# Side-chain replacements in a minibinder against a TetR family regulator

The target is a TetR family transcriptional regulator from Actinomycetes.

Target sequence: MPARSMDPRTRRSRAALETALRELIAERDLSQISVSDITKRASVNRSTFYEHYTDVHDLAAAACTAVFDELVAASPTVVPPLNAEGSPTVELLPELFAHVAAHAPLYRALLGDEGSARVINHLLHRMTVAAYVRRVPAEETGTPVRPLPAPAPTDADPAKERAEDPADVPHDPAAAFVAGAVLGTVVDWLRRDCPGTPETMAAALWPLLIGTARAAGWGTEGPGAPPTAE

Starting binder sequence: SERRRRLERRIEEAFREFRRSVERSRRILEARVRAVLAAGGGEEAAQKGAVVFFIYNVLVILEALVLLEKLLQIFKDYAEEQ

All structures and changes in binding described here are computed predictions, not measurements.

## E43S/L65W

E43S/L65W is expected to leave the strength of the complex essentially unchanged. Both positions lie in binder helix 2. S43 only grazes target T220, against which E43 rests. W65 keeps the leucine's contact with target L110 and exchanges L123 for F68, L106 and V119. The larger ring brings no evident advantage, although the two replacements could mask each other. The starting binder remains the parent sequence.

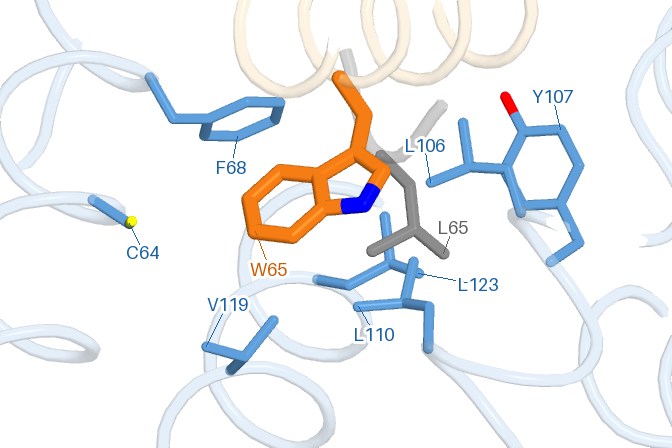
L65W, with the old side chain in gray, the new one in orange, and target residues including F68, L106, L110, V119 and L123 in blue. Here and below, any dashes link polar atoms that lie close in one sampled model; the text follows the consensus of the predictions, so the two can differ.

## E63K

For E63K, the prediction is a probable improvement in binding. In helix 2, E63 hardly reaches target H99, whereas K63 lies against it and forms a salt bridge with target E95. The gain plausibly comes from placing a positive charge, instead of a negative one, beside an acidic target residue. E63K is carried into the parent sequence.

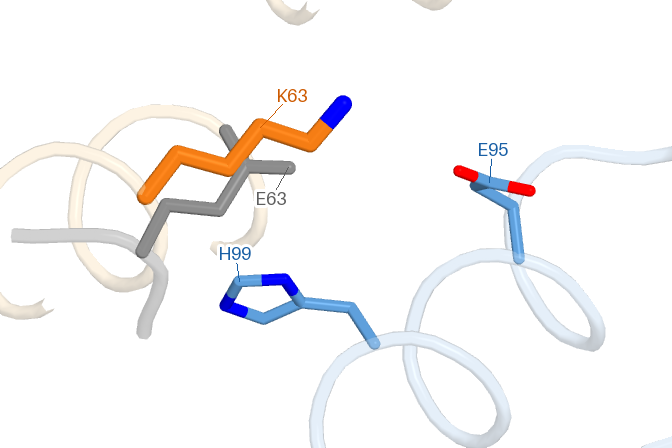
E63K with target residues E95 and H99.

## Y78D

Y78D is of interest because it does not move predicted binding. Near the end of helix 2, tyrosine and aspartate alike make only glancing contact with target A26, which suggests that the ring contributes little to the interface. The parent sequence keeps Y78.

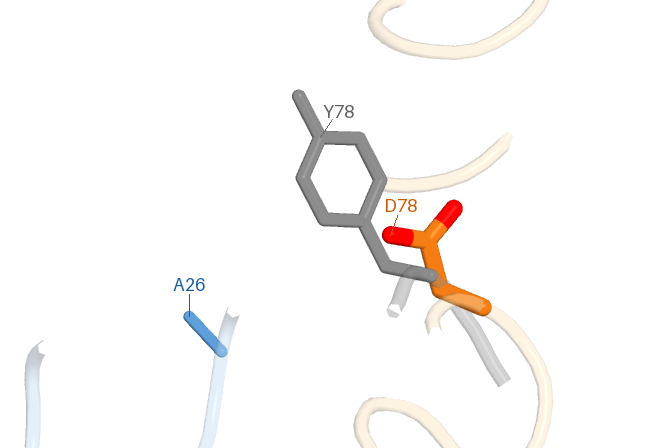
Y78D with target residue A26.

## Q47G

Q47G is expected to leave the complex about as stable as before. Early in helix 2, Q47 leans on target R214, while glycine merely skims target A213, W218 and G219. The glutamine's contact appears dispensable, but removing it gains nothing, and the candidate is set aside.

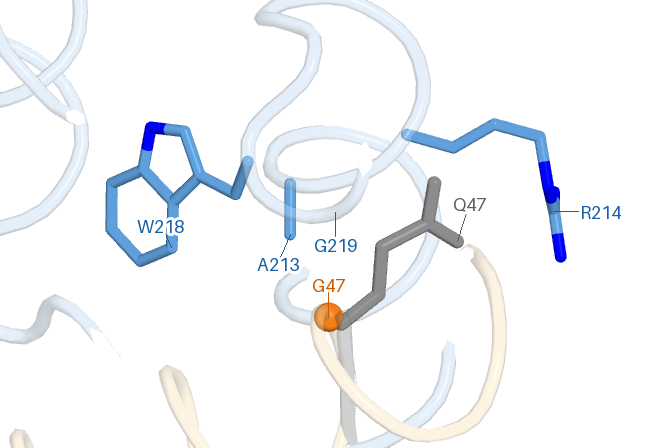
Q47G with target residues A213, R214, W218 and G219.

## L59P

For L59P, the prediction is a severe impairment of binding. L59 sits midway along helix 2 against target E95, L96 and H99. With proline there, the binder cannot be placed reliably on the target, so no new contacts can be described. Proline lacks the backbone amide hydrogen that a helix relies on, and it probably distorts helix 2 besides removing the leucine's packing. L59 is retained.

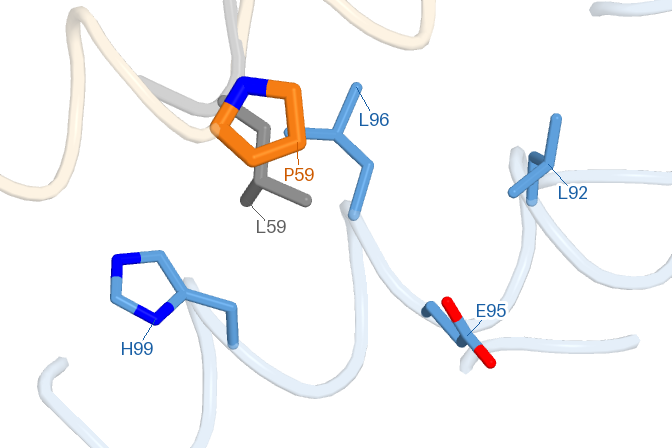
L59P with target residues L92, E95, L96 and H99.

## F54Q

F54Q merits attention because it greatly impairs predicted binding. From helix 2, F54 fits among target A130, A131, R134, V178 and V182, a largely nonpolar patch. Q54 keeps A131 and forms a hydrogen bond to the backbone of target M127, but no longer reaches the valines. That bond apparently cannot make up for the burial of an aromatic ring. The parent sequence keeps F54.

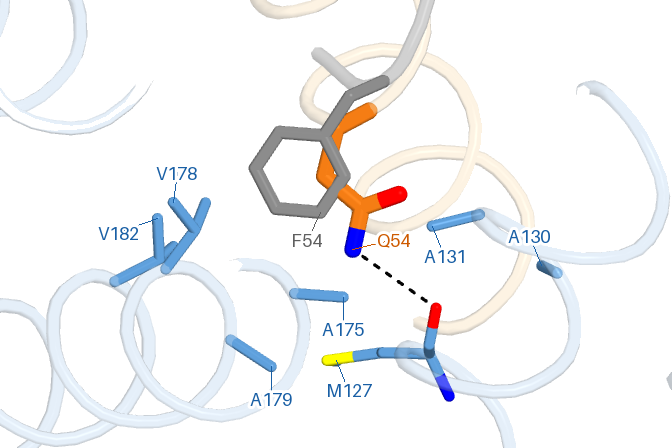
F54Q with target residues including M127, A130, A131, V178 and V182.

## E44D

E44D is expected to make little difference to the strength of the complex. In helix 2, E44 is only marginally in contact with target R214, and D44 forms a salt bridge with it. The binder also shifts, separating its I28 from target V90 and its V66 from target H99. These losses may offset the new charge pair. The replacement is not kept.

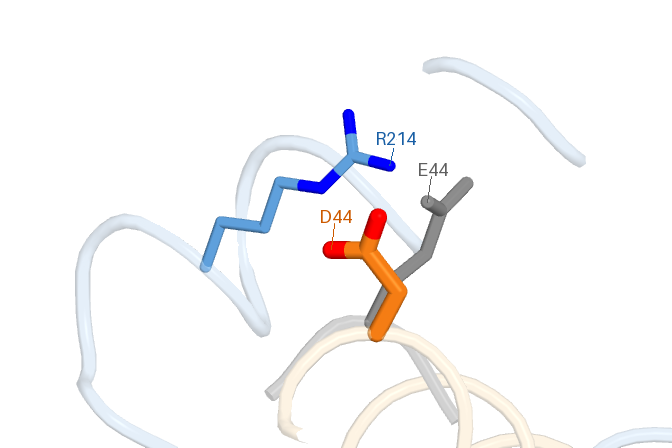
E44D with target residue R214.

## K63P

For K63P, the prediction is a large loss of binding. P63 still meets target H99, but the salt bridge to target E95 disappears. The binder changes position, and its I28 and V52 part from target V90 and W206, respectively. As at position 59, proline probably disturbs helix 2, here compounding the loss of a favorable charge. K63 stays.

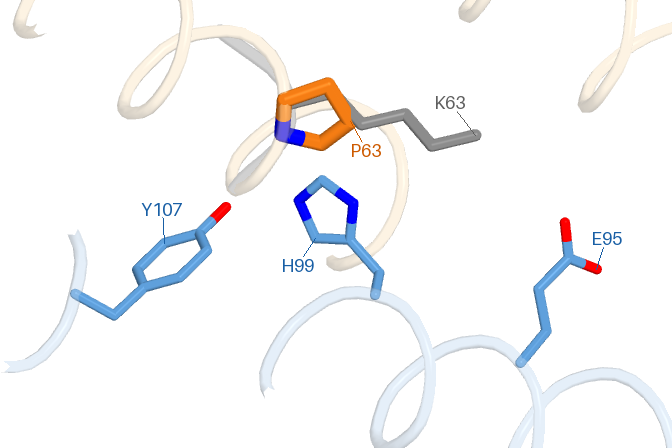
K63P with target residues E95, H99 and Y107.

## I28R

I28R is worth a look because modelled binding stays about level. In helix 1, I28 lies across target V90, E91 and L92, whereas R28 turns to target E95 and forms a salt bridge. Packing seems to be traded for a charge interaction of similar value. The parent sequence keeps I28.

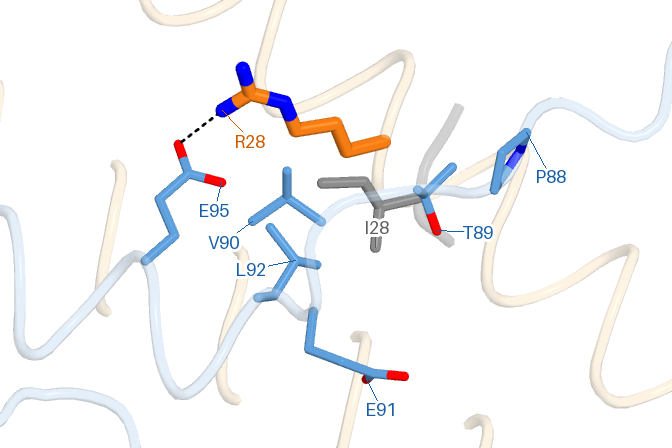
I28R with target residues including V90, E91, L92 and E95.

## I55Y

I55Y is expected to weaken the complex. I55, in helix 2, nestles in a hydrophobic cluster of target L92, L93, L96, W206 and L209. Y55 holds L93, L96 and L209 but gives up L92 and W206. A long, flat ring with a polar tip probably fits this site less well than a compact, branched side chain. I55 is retained.

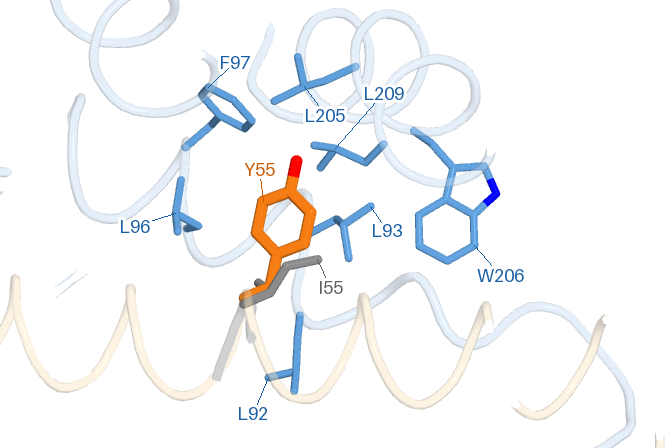
I55Y with target residues including L92, L93, L96, W206 and L209.

## G49I

For G49I, the prediction is a probable gain in binding. G49 in helix 2 has no persistent contact with the target, while I49 reaches P226 near the target's C-terminus. The added nonpolar contact may help, and replacing a flexible glycine may also steady the helix. G49I joins E63K in the parent sequence.

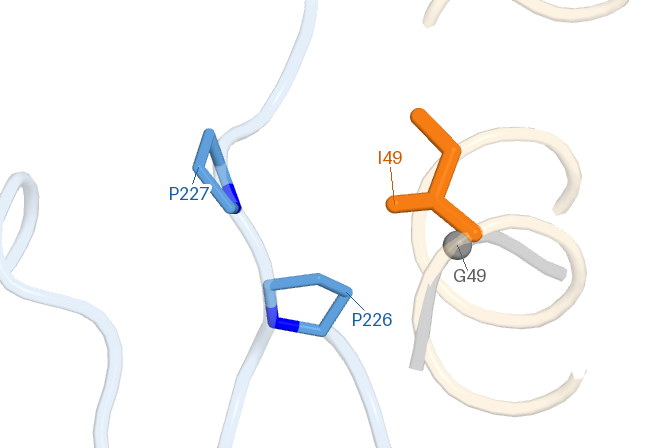
G49I with target residues P226 and P227.

## E30V

E30V is of interest because it leaves computed binding much as it was. In helix 1, E30 touches target V79 and P80, and V30 keeps only P80. Elsewhere, binder F53 picks up target R135 and V136, with no net benefit. Position 30 appears not to depend on its charge, and the parent sequence is unchanged.

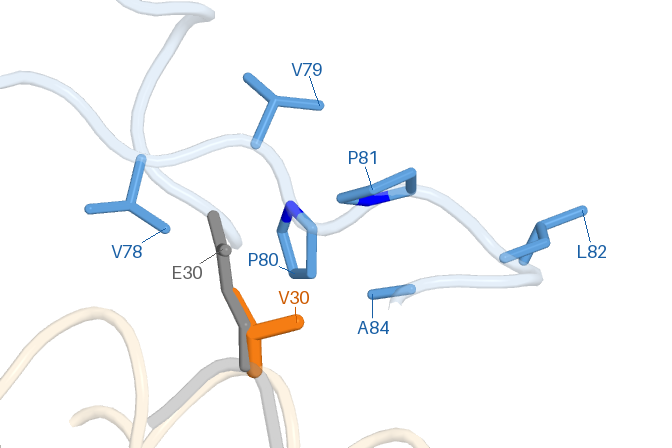
E30V with target residues including V78, V79, P80 and P81.

## V52L/N57D

V52L/N57D is expected to strengthen the complex. Both replacements are in helix 2. L52 preserves the valine's contact with target W206 and extends to target L92. D57 stays against target A130, as the asparagine does, and adds a salt bridge with target R134, which in turn loses contact with binder A50. Fuller hydrophobic packing and charge pairing are both plausible causes, but neither replacement is tested alone. Both enter the parent sequence.

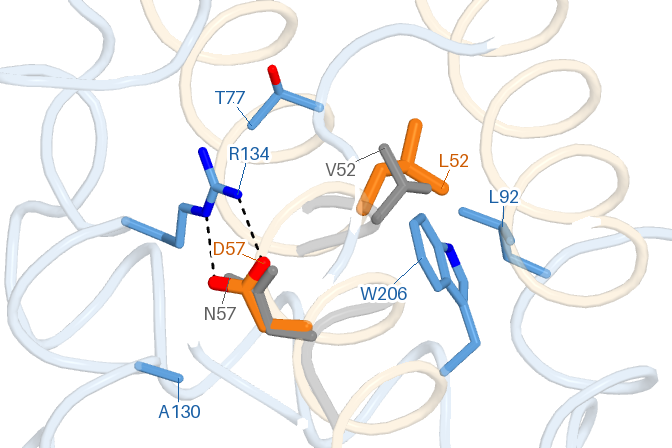
V52L/N57D with target residues including L92, A130, R134 and W206.

## F54D/D57W

For F54D/D57W, the prediction is a steep drop in binding. In helix 2, D54 only brushes target A131, V178 and W218, in place of the phenylalanine's close nonpolar packing. W57 contacts target V72, S75 and A130 but forfeits the salt bridge to R134. The bridge between binder K63 and target E95 is also lost. The result agrees with F54Q in suggesting that position 54 tolerates polar groups poorly, although the share due to each replacement is unknown. Neither is kept.

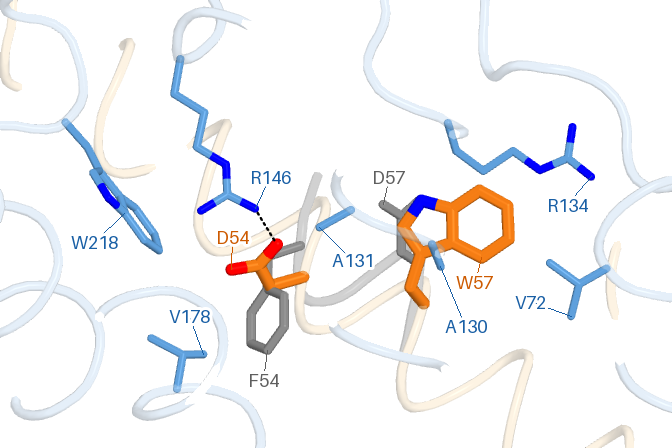
F54D/D57W with target residues including V72, A130, A131, R134 and V178.

## Q47F

Q47F merits attention because predicted binding is about the same. F47 in helix 2 keeps the contact with target R214 and spreads onto target A213, G217 and W218, while binder E44 gains a salt bridge to R214. The extra contacts do not explain the flat result. Glycine, glutamine and phenylalanine all fare similarly here, so the position appears permissive. Q47 is retained.

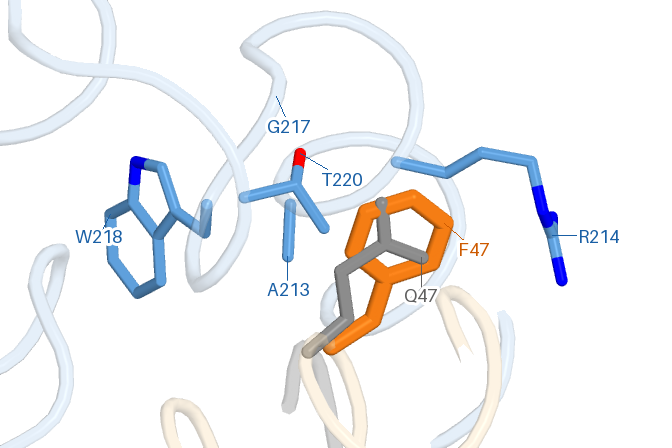
Q47F with target residues including A213, R214, G217 and W218.

## G49I/V52L/N57D/E63K

The best design overall carries G49I/V52L/N57D/E63K. It is predicted to bind far better than the starting binder, and its interface is modelled with confidence.

Final binder sequence: SERRRRLERRIEEAFREFRRSVERSRRILEARVRAVLAAGGGEEAAQKIAVLFFIYDVLVILKALVLLEKLLQIFKDYAEEQ

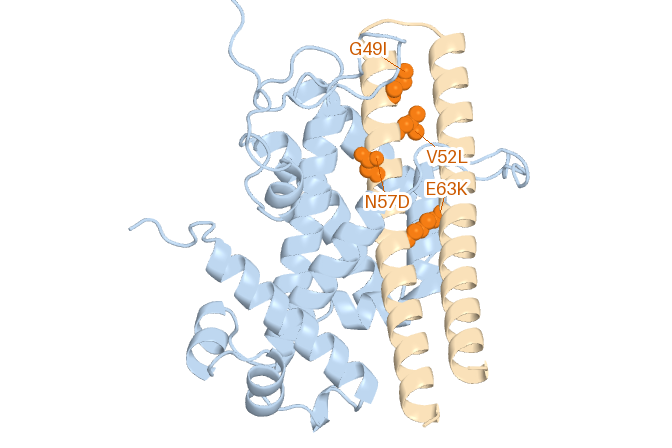
The whole final complex, with the target in pale blue, the binder in pale orange, and the side chains that differ from the start as orange spheres.

## What the predictions favor

The predictions favor an unbroken binder helix 2 that presents a hydrophobic face to the target's helices. At its center, binder position 54 is best served by a large nonpolar side chain, here phenylalanine against target A130, A131, V178 and V182. Position 55 prefers isoleucine to tyrosine among target L92, L93, W206 and L209. Binder L59 continues this face, although it is compared only with proline, and binder V51, V58, I61 and L62 line it without being varied. Isoleucine is favored over glycine at position 49, possibly through helix stability, since its contact with target P226 is not evident in the final model.

Beside this face, the predictions favor complementary charges: lysine at binder position 63 opposite target E95, and aspartate at 57 opposite target R134, the latter supported only in combination with leucine at 52.

The replacements to avoid are proline within the binding helix, polar or charged side chains at 54, and tyrosine at 55. Those tried at binder positions 28, 30, 44, 47 and 78, and jointly at 43 and 65, leave predicted binding about level, even where they add contacts or a salt bridge.